# Reshaping a minibinder, one mutant at a time

The target is a sigma factor-like helix-turn-helix DNA-binding protein from Acidithiobacillus.

Target sequence: MTLIPIKSQTAEPREITMERLYRQGETLAQVGDKFGLTRERVRQILKERGVSKDQGGEALQAARRKEQKERTRQQRRQARQEYLAEWCLQALGCTIDEAVRINGGKPITRQRSCRPNGSAYDKYLGIRNQVLLKNRTAYLSLPDWHQAWVRSGHWEDGPGHGWCLIKIDPQKPWELNNVHVVRAGSWIKRGKS

Starting minibinder: MSEFEGLTPDEALALFRRRRAALEDLDVDEILASDDQEAAYAPYDLWDAFKDFMDRRLFGDDD

Folding the sequences together gives this model.
Amino acid sequence: MTLIPIKSQTAEPREITMERLYRQGETLAQVGDKFGLTRERVRQILKERGVSKDQGGEALQAARRKEQKERTRQQRRQARQEYLAEWCLQALGCTIDEAVRINGGKPITRQRSCRPNGSAYDKYLGIRNQVLLKNRTAYLSLPDWHQAWVRSGHWEDGPGHGWCLIKIDPQKPWELNNVHVVRAGSWIKRGKS
Amino acid sequence: MSEFEGLTPDEALALFRRRRAALEDLDVDEILASDDQEAAYAPYDLWDAFKDFMDRRLFGDDD
Repeated sequence: MTLIPIKSQTAEPREITMERLYRQGETLAQVGDKFGLTRERVRQILKERGVSKDQGGEALQAARRKEQKERTRQQRRQARQEYLAEWCLQALGCTIDEAVRINGGKPITRQRSCRPNGSAYDKYLGIRNQVLLKNRTAYLSLPDWHQAWVRSGHWEDGPGHGWCLIKIDPQKPWELNNVHVVRAGSWIKRGKS
Repeated sequence: MSEFEGLTPDEALALFRRRRAALEDLDVDEILASDDQEAAYAPYDLWDAFKDFMDRRLFGDDD
């Protein structure tokens, strides 16, 4: 059995404890609750010790929330970029940079533009989505689709300006060696017997 | 419920890549010709589930 009270061996002035708790992020009210004091009395005590509102309490909690929110926002941006890169590989068969180059240097979107005269990229997305939805079959990658139009000489005219890209053999897959560009109307005679 | 529910975006991307790699040998056009409908649609179903999850998680208003 000890003859010395534990308080006399470990006592710390309450003002030092209050400052430490406040600098750790406790609000004036929280500190006051622990010491039986009003928040205003705690504020006065800390002010007498030279502790400003900026050095703890609600100001520190707000700074921590802001920092966490910014970290979360940065993580979300990174995840969006990684997803867009994976989306390009899976949906377009290429990198983001290659897709942007084919899109005339413009950023790509995962959704087709609603404009009636959208970019060649928008037309590719529409055709690919229709083939996937209606036939559940793979379409050309974006680079292969682009190459088919370039080799035809009609890329500069723009896809859909009186020219159509169709399969040579309808029973074979969409592949660069099984497609060609024909004038609209002529392919109707070949594809519908 | 998709197999991606409850995952972080990084976890979902890792899961998608593992599942996609396991399906890597599939020729979708050949499978569609074979009448095995579950096998024929597995890569598209995986992709659709992943897209739907990531679009909601990263670009949804409820994130």

Every structure and binding outcome here is a computational prediction, not a measurement.

## The target helix around Y83 and E86

Problem: Assume L13M+M54I+D63N goes into the starting binder, our first reference. Is binding predicted to drop?

Solution: Yes, it is predicted to drop sharply. In the reference, binder L13 rests against target E86, binder M54 meets target Y83, and binder D63 grazes target R76. The mutant cannot be placed reliably, so the responsible substitution is unknown, and none is kept.

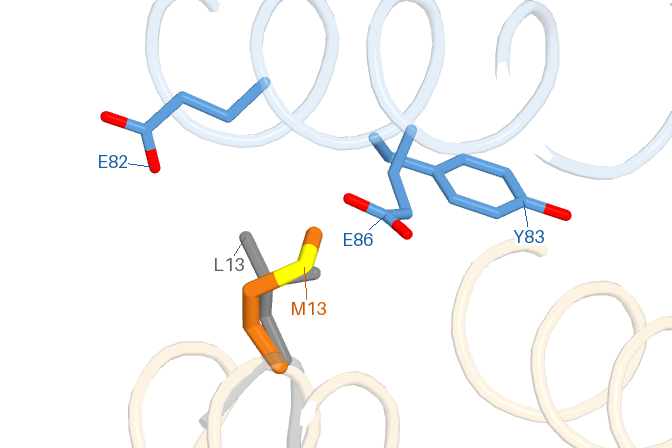
L13M overlaid on the reference pose near target E82, Y83 and E86, with the old side chain gray, the new one orange and target residues blue. The close-ups each come from a single predicted structure, whose polar contacts are dashed; some don't hold up in repeat predictions, and the text doesn't count them.

Problem: Can the F16L+F59Y mutant out-bind the reference?

Solution: No, it is predicted to fall far short. Binder F16 lies against target E86 and Q90, and binder F59 against target R80, Y83 and R110. Leucine gives up a broad ring, while tyrosine adds a hydroxyl that needs water or a partner. Either could hurt, but no dependable complex emerges to show which.

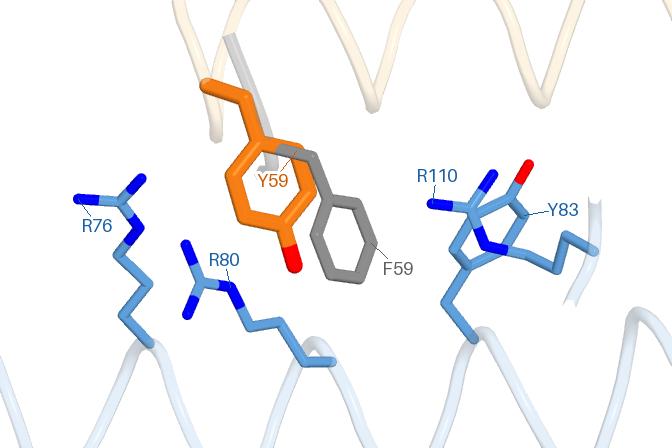
F59Y overlaid on the reference pose, beside target R76, R80, Y83 and R110.

Problem: What does K51R+L58M do to the interaction?

Solution: It greatly loosens the predicted interaction, leaving the binder's position uncertain. Binder K51 only brushes target Y83 and W87. Binder L58, however, nestles among target A79, R80 and Y83, with backbone hydrogen bonds to target R76 and R80. Longer, more flexible methionine may fit poorly there, although K51R could contribute.

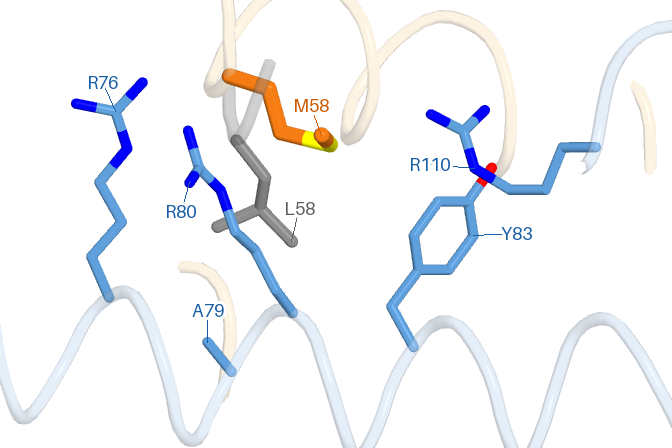
L58M overlaid on the reference pose, among target R76, A79, R80 and Y83.

Problem: Suppose the binder carries R17E+D29G+F59M. Is binding predicted to drop?

Solution: Yes, a steep drop is predicted, with no trustworthy bound structure. Binder R17 forms a salt bridge with target E86, so glutamate would probably turn attraction into repulsion. F59M removes a ring from the interface. Binder D29 has no lasting target contact, but glycine can destabilize its helix.

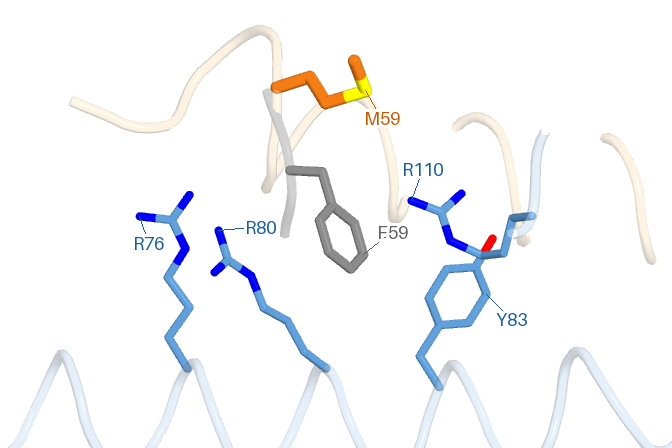
F59M overlaid on the reference pose, near target R80, Y83 and R110.

Problem: Can M54L+D55E out-bind the reference?

Solution: No, its predicted binding is far weaker. Both positions sit on the binder's third helix, where M54 touches target Y83. Binder D55 hydrogen-bonds to that tyrosine and forms a salt bridge with target R110. The substitutions preserve hydrophobicity and charge, which suggests shape matters, though the mutant's placement is too uncertain to confirm it.

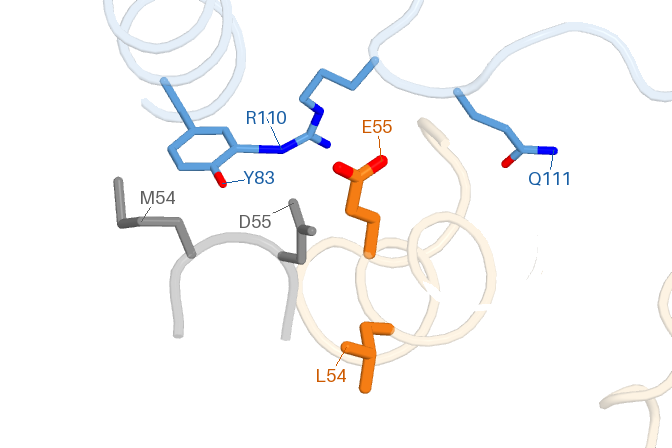
M54L and D55E with target Y83, R110 and Q111.

Problem: What does W47T+K51N+D63A do to the interaction?

Solution: It loosens the modelled interaction severely, and no reliable arrangement remains. Binder W47 leans on target W87 and Q90, whereas binder K51 and D63 make only glancing contacts. Threonine is small and a poor helix former, so it may cover this patch badly, but its effect is not isolated.

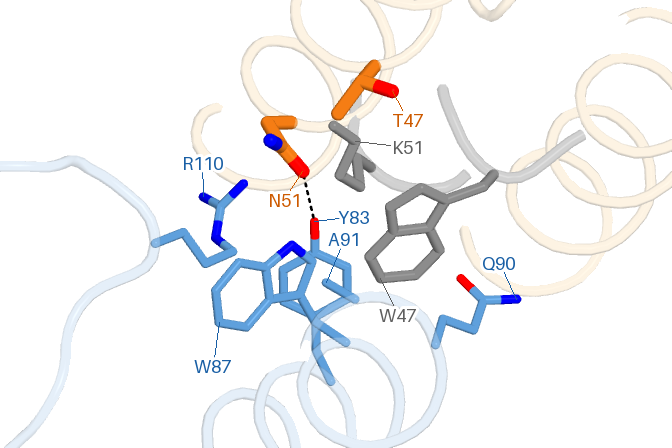
W47T and K51N with target Y83, W87, Q90, A91 and R110.

Problem: Assume K51F+M54V+L58F is introduced. Is binding predicted to drop?

Solution: Yes, it is predicted to fall a long way. All three binder positions border target Y83. Valine shortens the reach of position 54, while two new rings demand room nearby. A shape mismatch is plausible, though there is no credible mutant complex to inspect.

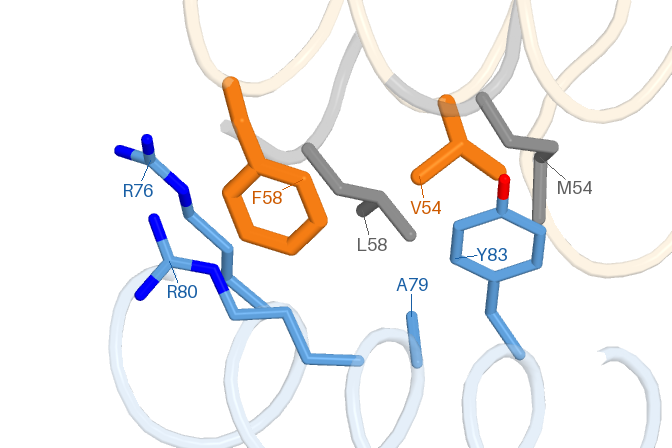
L58F and M54V overlaid on the reference pose, with target R76, A79, R80 and Y83.

Problem: Can R17H+F50Y out-bind the reference?

Solution: No, it trails far behind in the predictions, with its binding position unresolved. Histidine is shorter than arginine and mostly neutral, so it probably cannot maintain the salt bridge to target E86. F50Y adds a polar hydroxyl to a ring that contacts target Y83. The starting binder remains the reference.

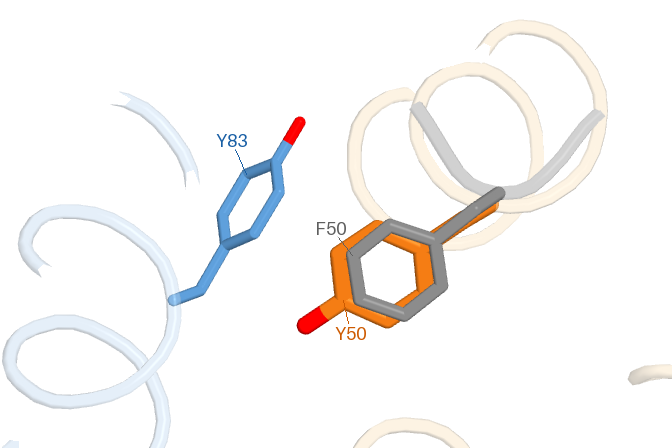
F50Y overlaid on the reference pose, next to target Y83.

## The target's R136 loop and W87 patch

Problem: What does V28I+Y41M do to the interaction?

Solution: It tightens the predicted interaction greatly, and this mutant becomes the reference. Binder position 28, on the second helix, has no steady contact before or after. Binder Y41 lies against target R136, which the new methionine only skims. Farther along, binder D55 gains packing against target R110, and binder F59 against target Q111.

The local contacts do not explain so large a gain. The binder's helices may settle differently, but neither substitution can be credited alone.

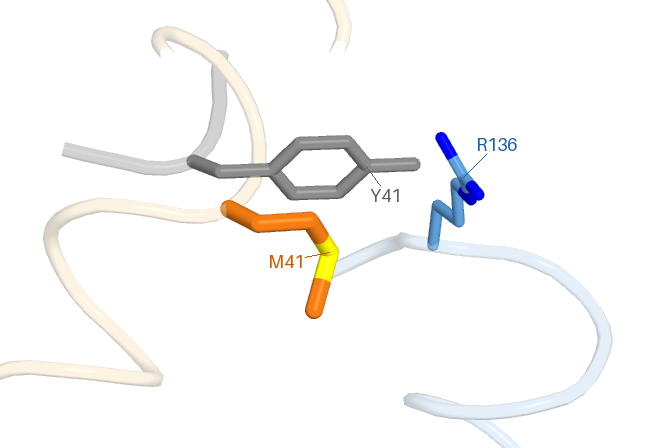
Y41M beside target R136.

Problem: Suppose L32R+W47L+D62S is added. Is binding predicted to drop?

Solution: No, it is predicted to rise, and all three substitutions join the reference. Binder L47 keeps tryptophan's contacts with target W87 and Q90 and adds target A91, suggesting that a compact hydrophobic side chain fits well. Binder positions 32 and 62 make no persistent contact in either form, yet could help indirectly.

Elsewhere, binder Q37 now touches target R136 and hydrogen-bonds to its backbone. Binder R17 settles against target E86, while binder P9 loses contact with target A79.

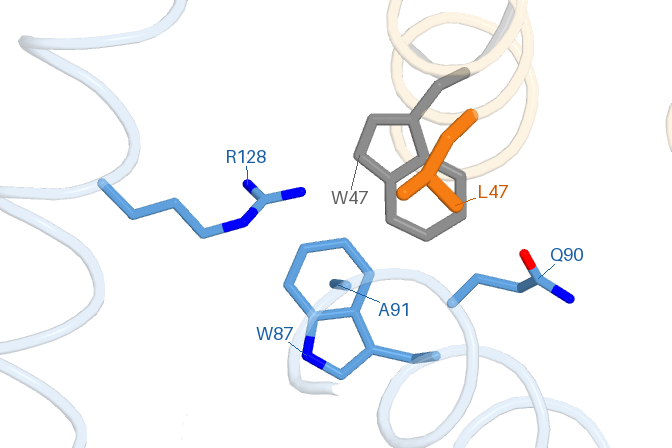
W47L with target W87, Q90, A91 and R128.

Problem: Can M41L+L58R out-bind this reference?

Solution: No, it is predicted to fall well short, with no convincing placement. In the current reference, binder M41 contacts target R136 and T137, and branched leucine may not reproduce that fit. L58R brings a long, positive side chain close to target R76 and R80, where crowding and repulsion are both plausible.

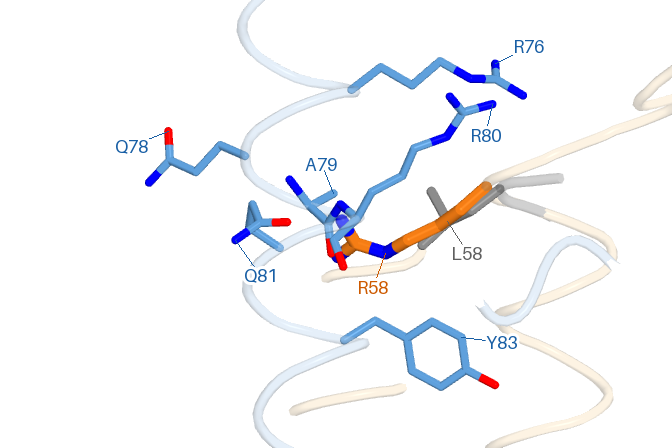
L58R overlaid on the reference pose, near target R76, A79, R80 and Y83.

Problem: What does Y44W+D45E+F50Y do to the interaction?

Solution: It loosens the computed interaction drastically, leaving the geometry in doubt. Binder Y44 sits against target L132 and A138, binder D45 forms a salt bridge with target R136, and binder F50 meets target Y83. Each replacement is larger and may overfill its site. F50Y has now appeared in two heavy losses, though never alone.

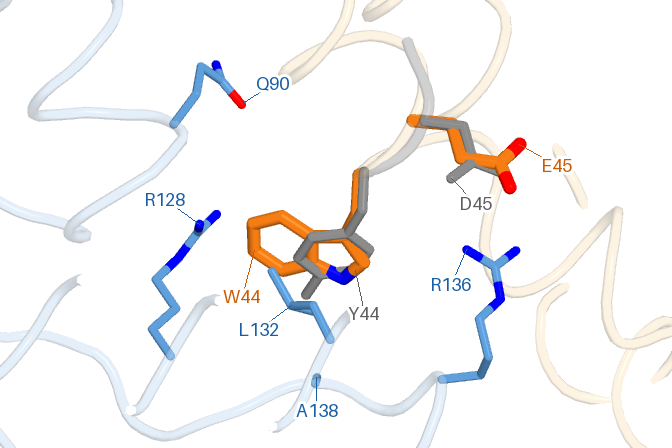
Y44W and D45E overlaid on the reference pose, with target L132, R136 and A138.

## Around target E86, Q90 and R110

Problem: Assume F16L+D61E is introduced. Is binding predicted to drop?

Solution: Yes, a large drop is predicted, and the complex becomes uncertain. Binder D61, in the tail, hardly reaches target R112, and glutamate keeps its charge. The likelier cause is losing the binder's F16 ring against target E86 and Q90. That inference also fits the earlier F16L mutant.

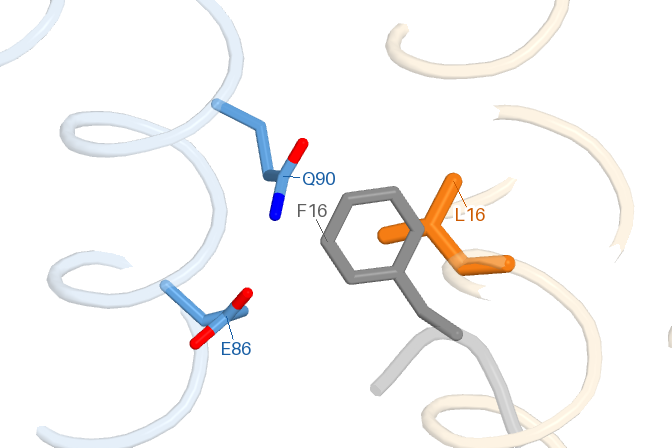
F16L with target E86 and Q90.

Problem: Can D45R+D55E out-bind the reference?

Solution: No, its predicted binding falls short. Reversing the charge at binder position 45 removes the salt bridge to target R136, and the arginine finds no regular target partner. Binder E55 still hydrogen-bonds to target Y83 and lies against target Y83 and R110, but the salt bridge to the latter disappears.

Binder Q37 and K51 also lose hydrogen bonds to target R136 and Y83, respectively, and binder M41 leaves target T137. The salt bridges appear to depend on reach as well as charge.

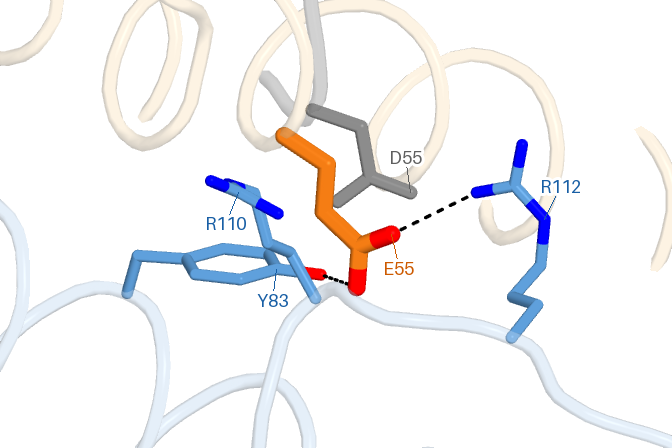
D55E with target Y83, R110 and R112.

Problem: What does M54T+D55V+L58Y do to the interaction?

Solution: It greatly weakens the predicted interaction, with no dependable structure to examine. Valine cannot make binder D55's hydrogen bond to target Y83 or its salt bridge to target R110. Threonine and valine also branch close to the backbone, which helices tend to dislike, and tyrosine may be too bulky beside target A79 and R80.

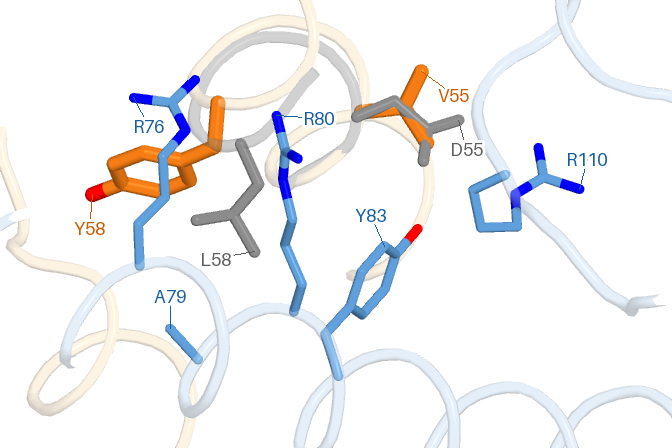
L58Y and D55V overlaid on the reference pose, with target A79, R80, Y83 and R110.

Problem: Suppose the binder carries D10N+L47Y+R57Q. Is binding predicted to drop?

Solution: Yes, it is predicted to drop heavily, so the reference stands. D10N removes a negative charge near target E82. Binder Y47 keeps contact with target W87 and Q90 and hydrogen-bonds to the former, but loses target A91. Binder Q57 gains a backbone hydrogen bond to target R76.

On the first helix, binder L13 trades target E86 for A79, binder R17 gains a salt bridge to target E82, and binder R20 swaps its hydrogen bond to target Q90 for a salt bridge to target E86. Binder Q37 loses its bond to the backbone of target R136. These mixed changes do not clearly explain the drop, and they show that new polar contacts need not improve a prediction.

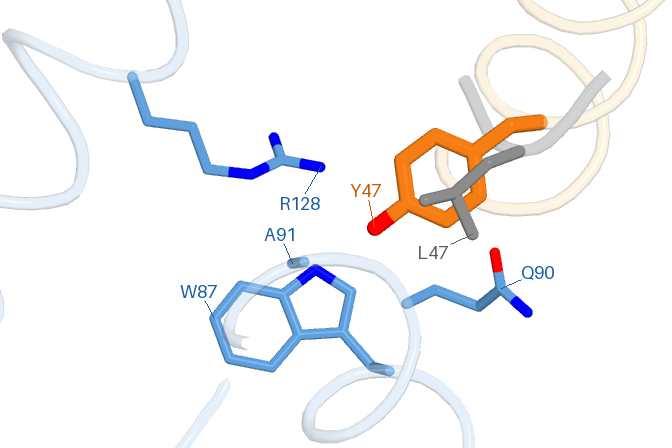
L47Y with target W87, Q90, A91 and R128.

## The whole interface

The best design carries V28I+L32R+Y41M+W47L+D62S and is predicted to bind far better than the start, with a confidently modelled interface.

Final sequence: MSEFEGLTPDEALALFRRRRAALEDLDIDEIRASDDQEAAMAPYDLLDAFKDFMDRRLFGDSD

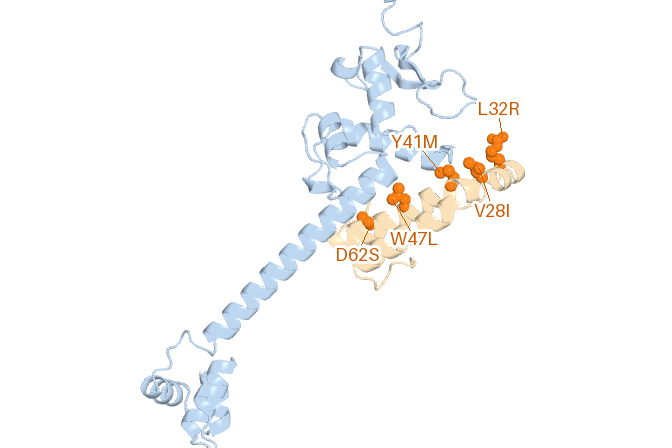
The final complex, with the target pale blue, the binder pale orange and side chains that differ from the start as orange spheres.

What does this target want? The predictions favor close hydrophobic packing flanked by matched charges. Because substitutions always come in groups here, the preference at each position is an inference.

On the binder's third helix, they favor F50, M54, L58 and F59 around target Y83, and a compact L47 against target W87, Q90 and A91. Short acidic side chains, binder D45 and D55, pair with target R136 and R110. The binder's polar Q37, flexible M41 and aromatic Y44 cover the target's R136 loop and nearby L132.

On the first helix, they favor hydrophobic L13 and aromatic F16 against target E86, with binder arginines R17 and R20 reaching target E86 and Q90.

The predictions argue against reversing salt-bridge charges, branched side chains at binder position 54, longer or bulkier ones at 58, and threonine or tyrosine at 47. Even mild substitutions such as F16L, F50Y, D55E and F59Y appear only in mutants with weaker predicted binding, so matching the exact shape looks safer than matching only the chemical class.